Q: The target is a helix-turn-helix domain-containing protein from Bradyrhizobium: MMRRANEIDGIIGANLRFYRLMREMTQEQLGLAVGLSFQQIQKYEKALNRVAVSTLLDISKALDIPMVLFWTERQSAQSVTLEGREAQLPDAF

The starting binder is a nanobody: QVQLVESGGGLVQAGGSLRLSCAASGSISRYYRMGWYRQAPGKQRELVATIGSNGVINYADSVKGRFTISRDNAKNTVYLQMNSLKPEDTAVYYCRHQQIVGPLIYDYWGQGTQVTVSS

Backbone model:
Amino acid sequence: MMRRANEIDGIIGANLRFYRLMREMTQEQLGLAVGLSFQQIQKYEKALNRVAVSTLLDISKALDIPMVLFWTERQSAQSVTLEGREAQLPDAF
Amino acid sequence: QVQLVESGGGLVQAGGSLRLSCAASGSISRYYRMGWYRQAPGKQRELVATIGSNGVINYADSVKGRFTISRDNAKNTVYLQMNSLKPEDTAVYYCRHQQIVGPLIYDYWGQGTQVTVSS
């Protein structure tokens, strides 16, 4: 089933917010990094304004994520935290 | 997997300088942010400075103008130059490397290095 444009904007906004918070950046900090106000970032996150591709590219660079993740459906993104030099992923098996 | 090796902490008088380094090795993604957090006794760990794979830098307000984060791409090493140190900068400083591989988020923390600033 093809997705409607408004649904895609919603996915992008939700992912923008998710990855911004994952990087522990405020809307103001992200806005500063890409030359936008925090209000513009907030509107993008709420899908109140559509995000131009060039703007989304700038945001992806500021957050250091692959741009494709903005329109990729998130299942539950798994986060693995490792402490100290001895920490390892429990991935044997 | 990513391993972090921190160095450079110590005791210094107020107004002095220290340089921290953190070398990352292993399977380094092209999509990462790396940097420094600090934790004073009884306080929550707080962001100090981070730098991303695309060179975008973020500083805590309390350190702007005094601390400089930089990266040596060839060595996968970040440095934190700490100038004009104050007693309130006393904390354990932790290196953090957060990267994305596919849809997965991997978050690595160093063991920490003590920075003590005497008045």

Where do they meet?

A: Numbering runs sequentially along each chain, not by an antibody scheme. The binder's CDR loops and some framework residues cover the target's helical Phe18, Tyr19, Met22, Arg23, Lys61 and Ala62, and its loop residues Glu24, Asp64, Ile65 and Pro66. CDR3 also pairs backbones with the target around Val80. Every structure and binding change here is a computational prediction, not an observation.

Q: Would Y32W hurt how this binder sticks?

A: Yes, it's predicted to hurt badly. Either CDR1 ring only grazes target Arg23 and Asp64, but the binder shifts. Its Tyr31 and Arg33 lose packing against Asp64, and Arg33 loses its hydrogen bond to target Ala62 and nears the like-charged Arg23.

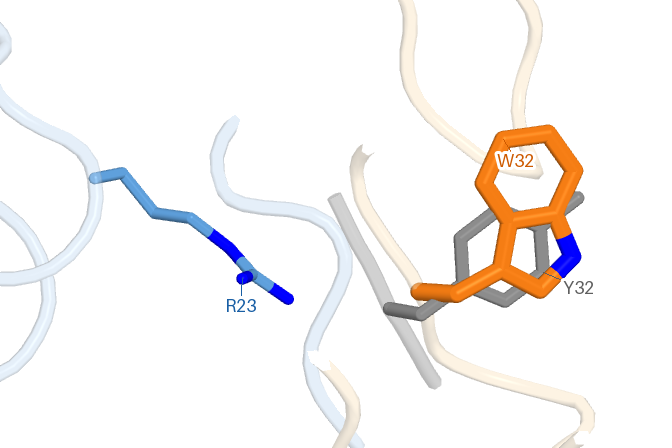
Y32W beside target Arg23, with the old side chain gray, the new one orange and target residues blue. In every panel, a dashed line is a polar contact in that particular model; the text goes by what most predictions agree on, which may be fewer bonds.

Q: Does D107Y+Y108M favour or disfavour binding?

A: It disfavours predicted binding. In CDR3, Tyr107 loses aspartate's backbone pairing with target Val80 and Leu82, while Met108 rests on Glu83 and Arg85 instead of Leu82. Binder Arg33 also loses its salt bridge to target Asp64. Either mutation could be responsible.

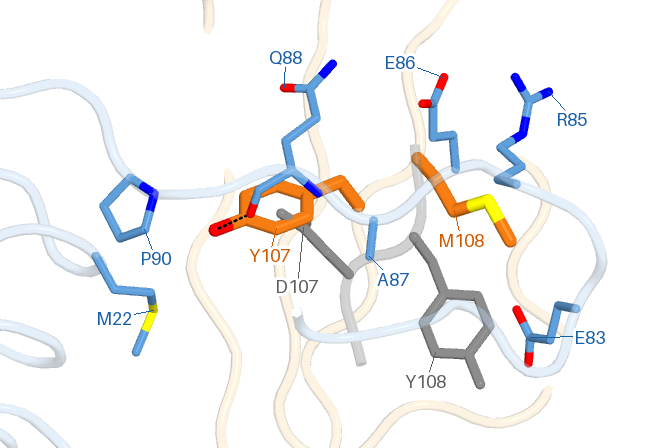
D107Y+Y108M with target Met22, Glu83 and Arg85.

Q: Would Y31H compromise the hold?

A: Yes, severely, in the prediction. CDR1's Tyr31 lies against target Asp64, Ile65 and Pro66, and with histidine no reliable complex emerges. The smaller, more polar ring may cover that patch poorly.

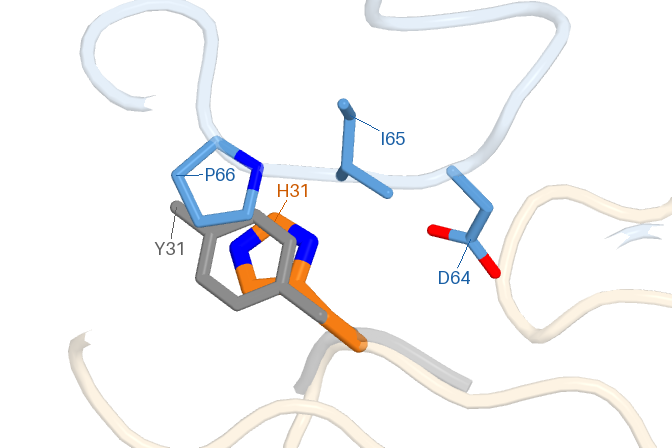
Y31H with target Asp64, Ile65 and Pro66.

Q: Describe the consequence of Q98E+I105V.

A: Decline, predicted to be steep. In CDR3, Gln98 hydrogen-bonds to target Arg23 and the Met22 backbone, and Ile105 sits on Phe18 and Met22. The mutant cannot be placed with confidence. Glutamate lacks the amide donor and valine offers less hydrophobic surface, so either might matter.

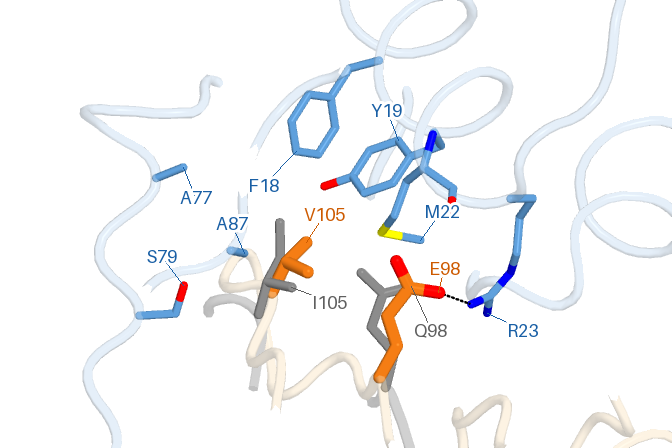
Q98E+I105V with target Phe18, Met22 and Arg23.

Q: S53T+N58D+D107E: good idea or bad idea?

A: Bad idea; predicted binding plunges, and the binding mode becomes uncertain. In CDR2, Ser53 hydrogen-bonds to target Asp64 and Asn58 brushes Met25 and Gln29, while Asp107 pairs with the target backbone. These modest substitutions arrive together, so the cause is unclear.

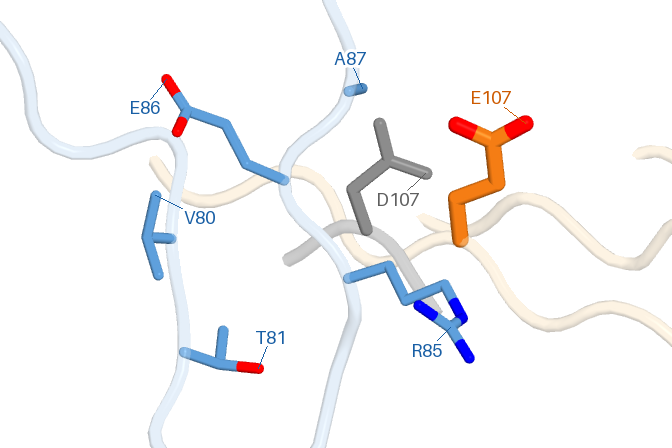
D107E with target Val80 and Thr81.

Q: With R33Y+D107V+Y108V, should we expect improvement?

A: No, expect a large decline, with no dependable structure. Tyrosine cannot reproduce the salt bridge from CDR1's Arg33 to target Asp64. That is a plausible cause, but both valines also replace residues that contact target Leu82.

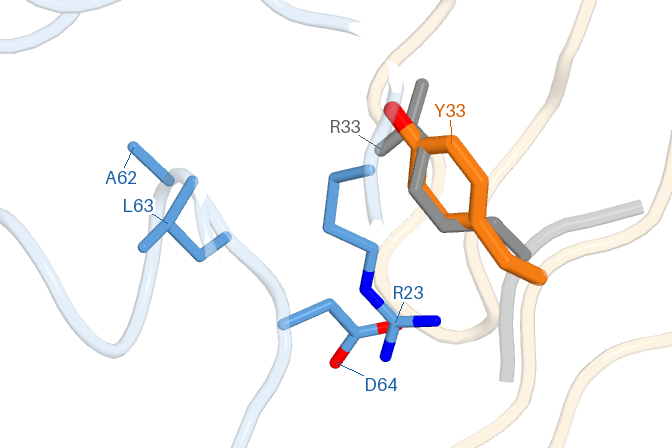
R33Y with target Arg23, Ala62 and Asp64.

Q: Would Y31R weaken binding?

A: Yes, it's predicted to weaken it greatly, leaving the docking unresolved. Arginine might seem suited to target Asp64, but like histidine, it may be a poor substitute for tyrosine's broad ring against Ile65 and Pro66.

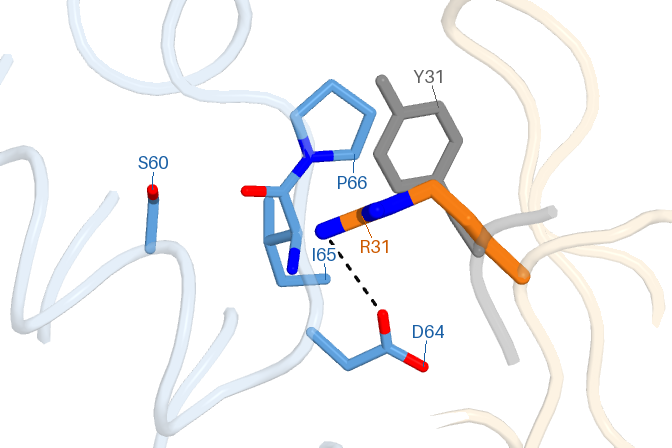
Y31R with target Asp64, Ile65 and Pro66.

Q: Is G52Y favourable or unfavourable?

A: Strongly unfavourable, as modelled, and no credible placement is found. CDR2's Gly52 just reaches target Asp64. A bulky ring there may crowd the interface or distort the loop.

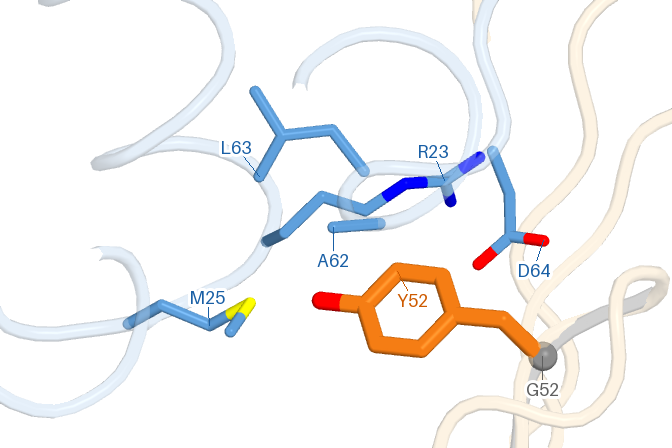
G52Y laid onto the parent's pose, with target Arg23, Ala62 and Asp64.

Q: Would R96G loosen the grip?

A: Yes, the predicted loss is large, and the complex is poorly defined. Arg96, at the base of CDR3, forms a salt bridge with target Glu24. Glycine removes that charge and may also make the loop floppier.

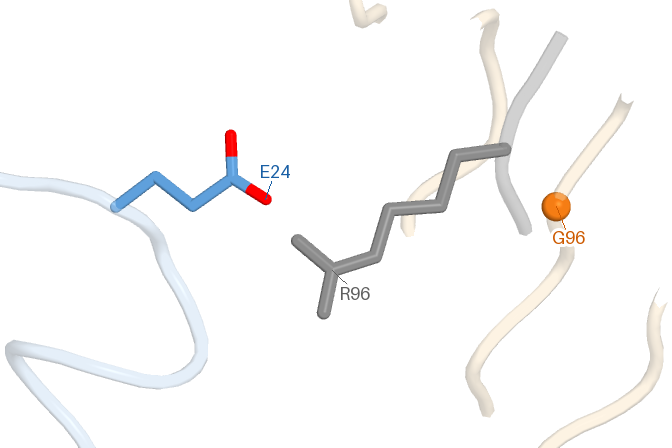
R96G with target Glu24.

Q: A verdict on R96A?

A: Decline, again large and again without a trustworthy model. Alanine is less flexible than glycine yet fares similarly, suggesting that the missing arginine side chain and its bridge to target Glu24 are what count.

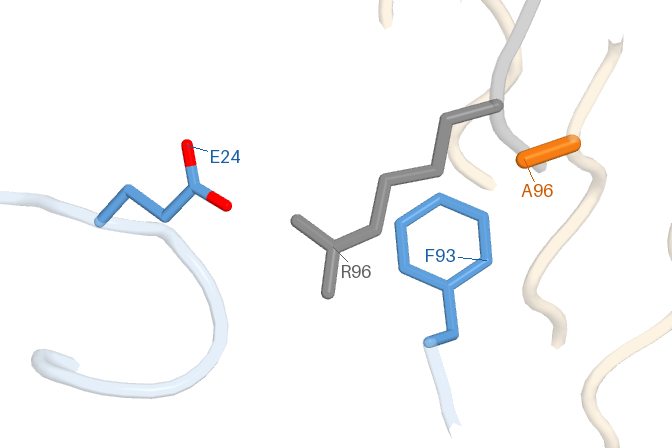
R96A with target Glu24 and Phe93.

Q: Is P103I a good idea for binding?

A: Good idea; predicted affinity rises. CDR3's Pro103 has no consistent target contact, whereas isoleucine lightly touches Leu69, Thr72 and Gln78. Binder Asn58 settles against target Gln29, though Tyr106 leaves target Leu89. Extra hydrophobic reach or a freer backbone could explain the gain. This becomes the parent sequence.

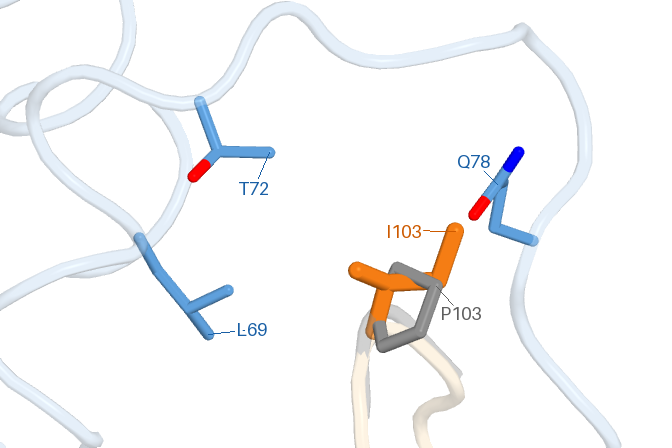
P103I with target Leu69, Thr72 and Gln78.

Q: Should Y31H+D107S improve on that?

A: No, expect a sharp decline, with no clear docking. Both positions contact the target in the parent, but Y31H was already damaging alone, so this says little about Ser107.

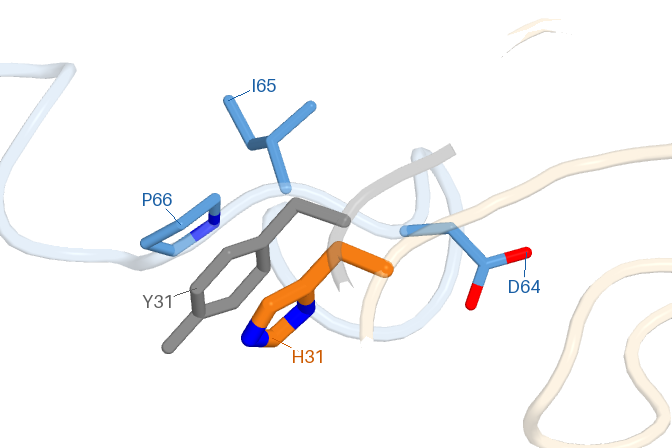
Y31H with target Asp64, Ile65 and Pro66.

Q: Would R33Q hurt?

A: Yes, it's predicted to hurt. Gln33 hydrogen-bonds to the backbone of target Arg23 but gives up the Asp64 salt bridge and the bond to Ala62. The binder shifts, and its Asn54 and Val56 lose their packing on target Lys61 and Ala62. Arginine's charge and reach seem to anchor this region.

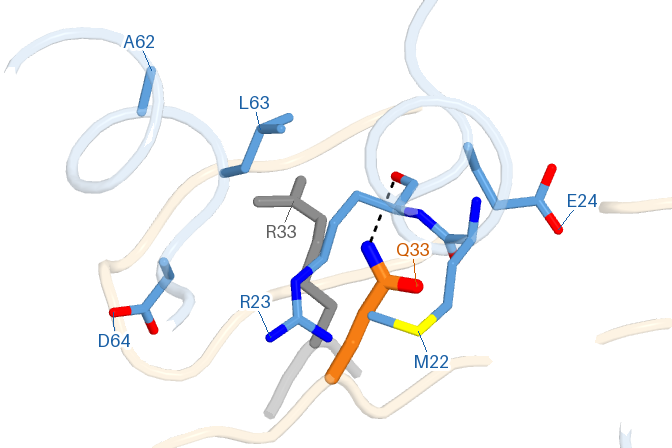
R33Q with target Arg23, Ala62 and Asp64.

Q: How does S53R+L104H+D107V affect binding?

A: It favours binding in the prediction, and becomes the parent sequence. Arg53 keeps the backbone hydrogen bond to target Asp64 but not serine's side-chain bond. In CDR3, His104 leaves target Gln78, and Val107 drops the pairing with Val80 and Leu82. The binder repositions, and its Ile100 gains target Pro66. With so much contact lost, the gain is hard to explain or assign to one mutation.

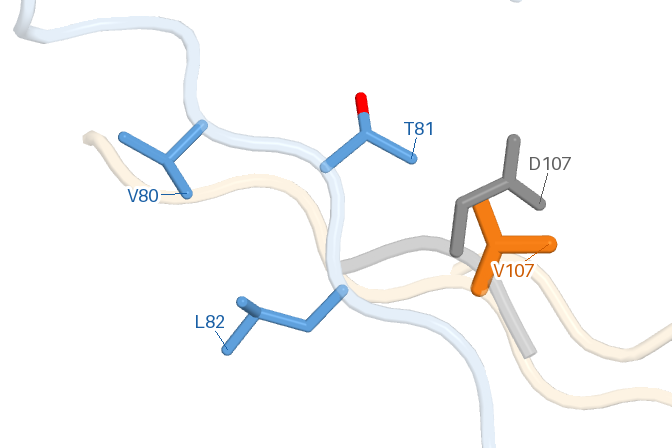
D107V with target Val80, Thr81 and Leu82.

Q: Is R96H likely to compromise the hold?

A: Yes, heavily, by prediction. Histidine, shorter and mostly neutral, loses the bridge to target Glu24 and finds no stable partner. New packing by binder Tyr106 and Tyr108 on target Thr81 and Glu83 apparently cannot compensate.

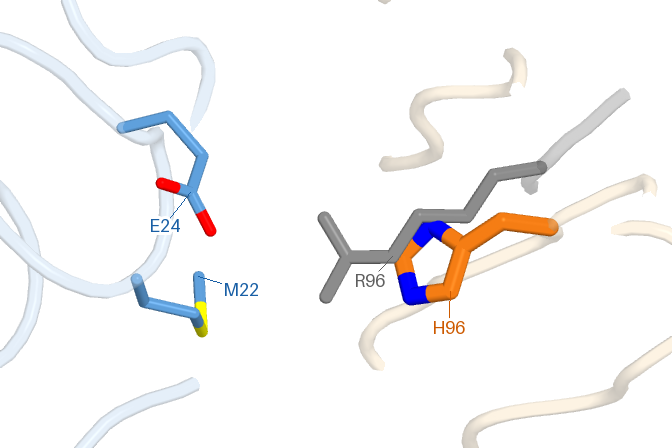
R96H with target Met22 and Glu24.

Q: Sum up Y32W+V107S.

A: Improvement, as computed, making this the parent sequence. Trp32 still only skims target Arg23 and Asp64, and Ser107 brushes Ala87 instead of Leu82 and Glu83. Binder Tyr31 gains a backbone hydrogen bond to target Arg23, though binder Arg33 moves near that like charge. Y32W alone was harmful in the starting design, so either its effect depends on context or serine outweighs it.

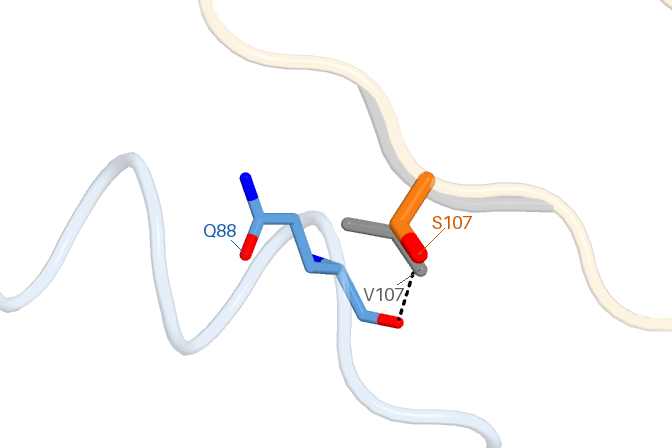
V107S with target Gln88, the old binder laid onto the new pose.

Q: Y31F+W32Y+V56T: good or bad for binding?

A: Bad; predicted binding falls steeply, and no convincing arrangement remains. Phe31 lacks tyrosine's hydroxyl, Tyr32 restores the smaller ring, and Thr56 adds polarity where CDR2's valine meets target Ala62. Their effects cannot be separated.

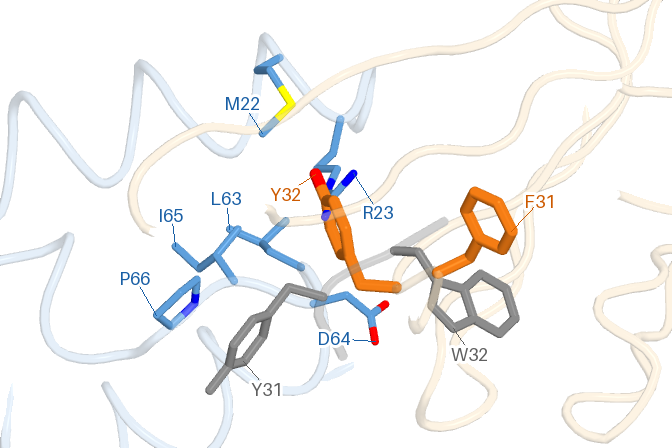
Y31F+W32Y laid onto the parent's pose, with target Arg23, Asp64, Ile65 and Pro66.

Q: Which design comes out best?

A: The one carrying Y32W+S53R+P103I+L104H+D107S, predicted to bind far better than the start, with a confidently modelled interface: QVQLVESGGGLVQAGGSLRLSCAASGSISRYWRMGWYRQAPGKQRELVATIGRNGVINYADSVKGRFTISRDNAKNTVYLQMNSLKPEDTAVYYCRHQQIVGIHIYSYWGQGTQVTVSS

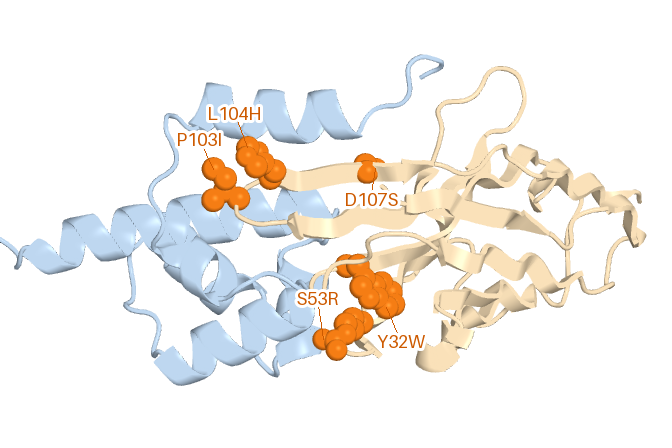
The final complex, target pale blue and binder pale orange, with side chains that differ from the start as orange spheres.

Q: What does this target want from a binder?

A: The predictions favour long, positive side chains facing its acidic loop residues: Arg96 for target Glu24 and Arg33 for target Asp64. They also favour Tyr31 over target Ile65 and Pro66.

The best design keeps amide hydrogen bonds from Asn54 to target Lys61 and Asp64, and from Gln98 to target Met22 and Arg23. Its Ile100 and Ile105 cover the hydrophobic patch around target Phe18, Tyr19 and Met22, although none of these binder positions was tested alone. Isoleucine is preferred to proline at binder position 103, and the backbone pairing around target Val80 appears dispensable.

The predictions argue against replacing Arg33 or Arg96, putting histidine or arginine at binder position 31, or adding bulk at Gly52.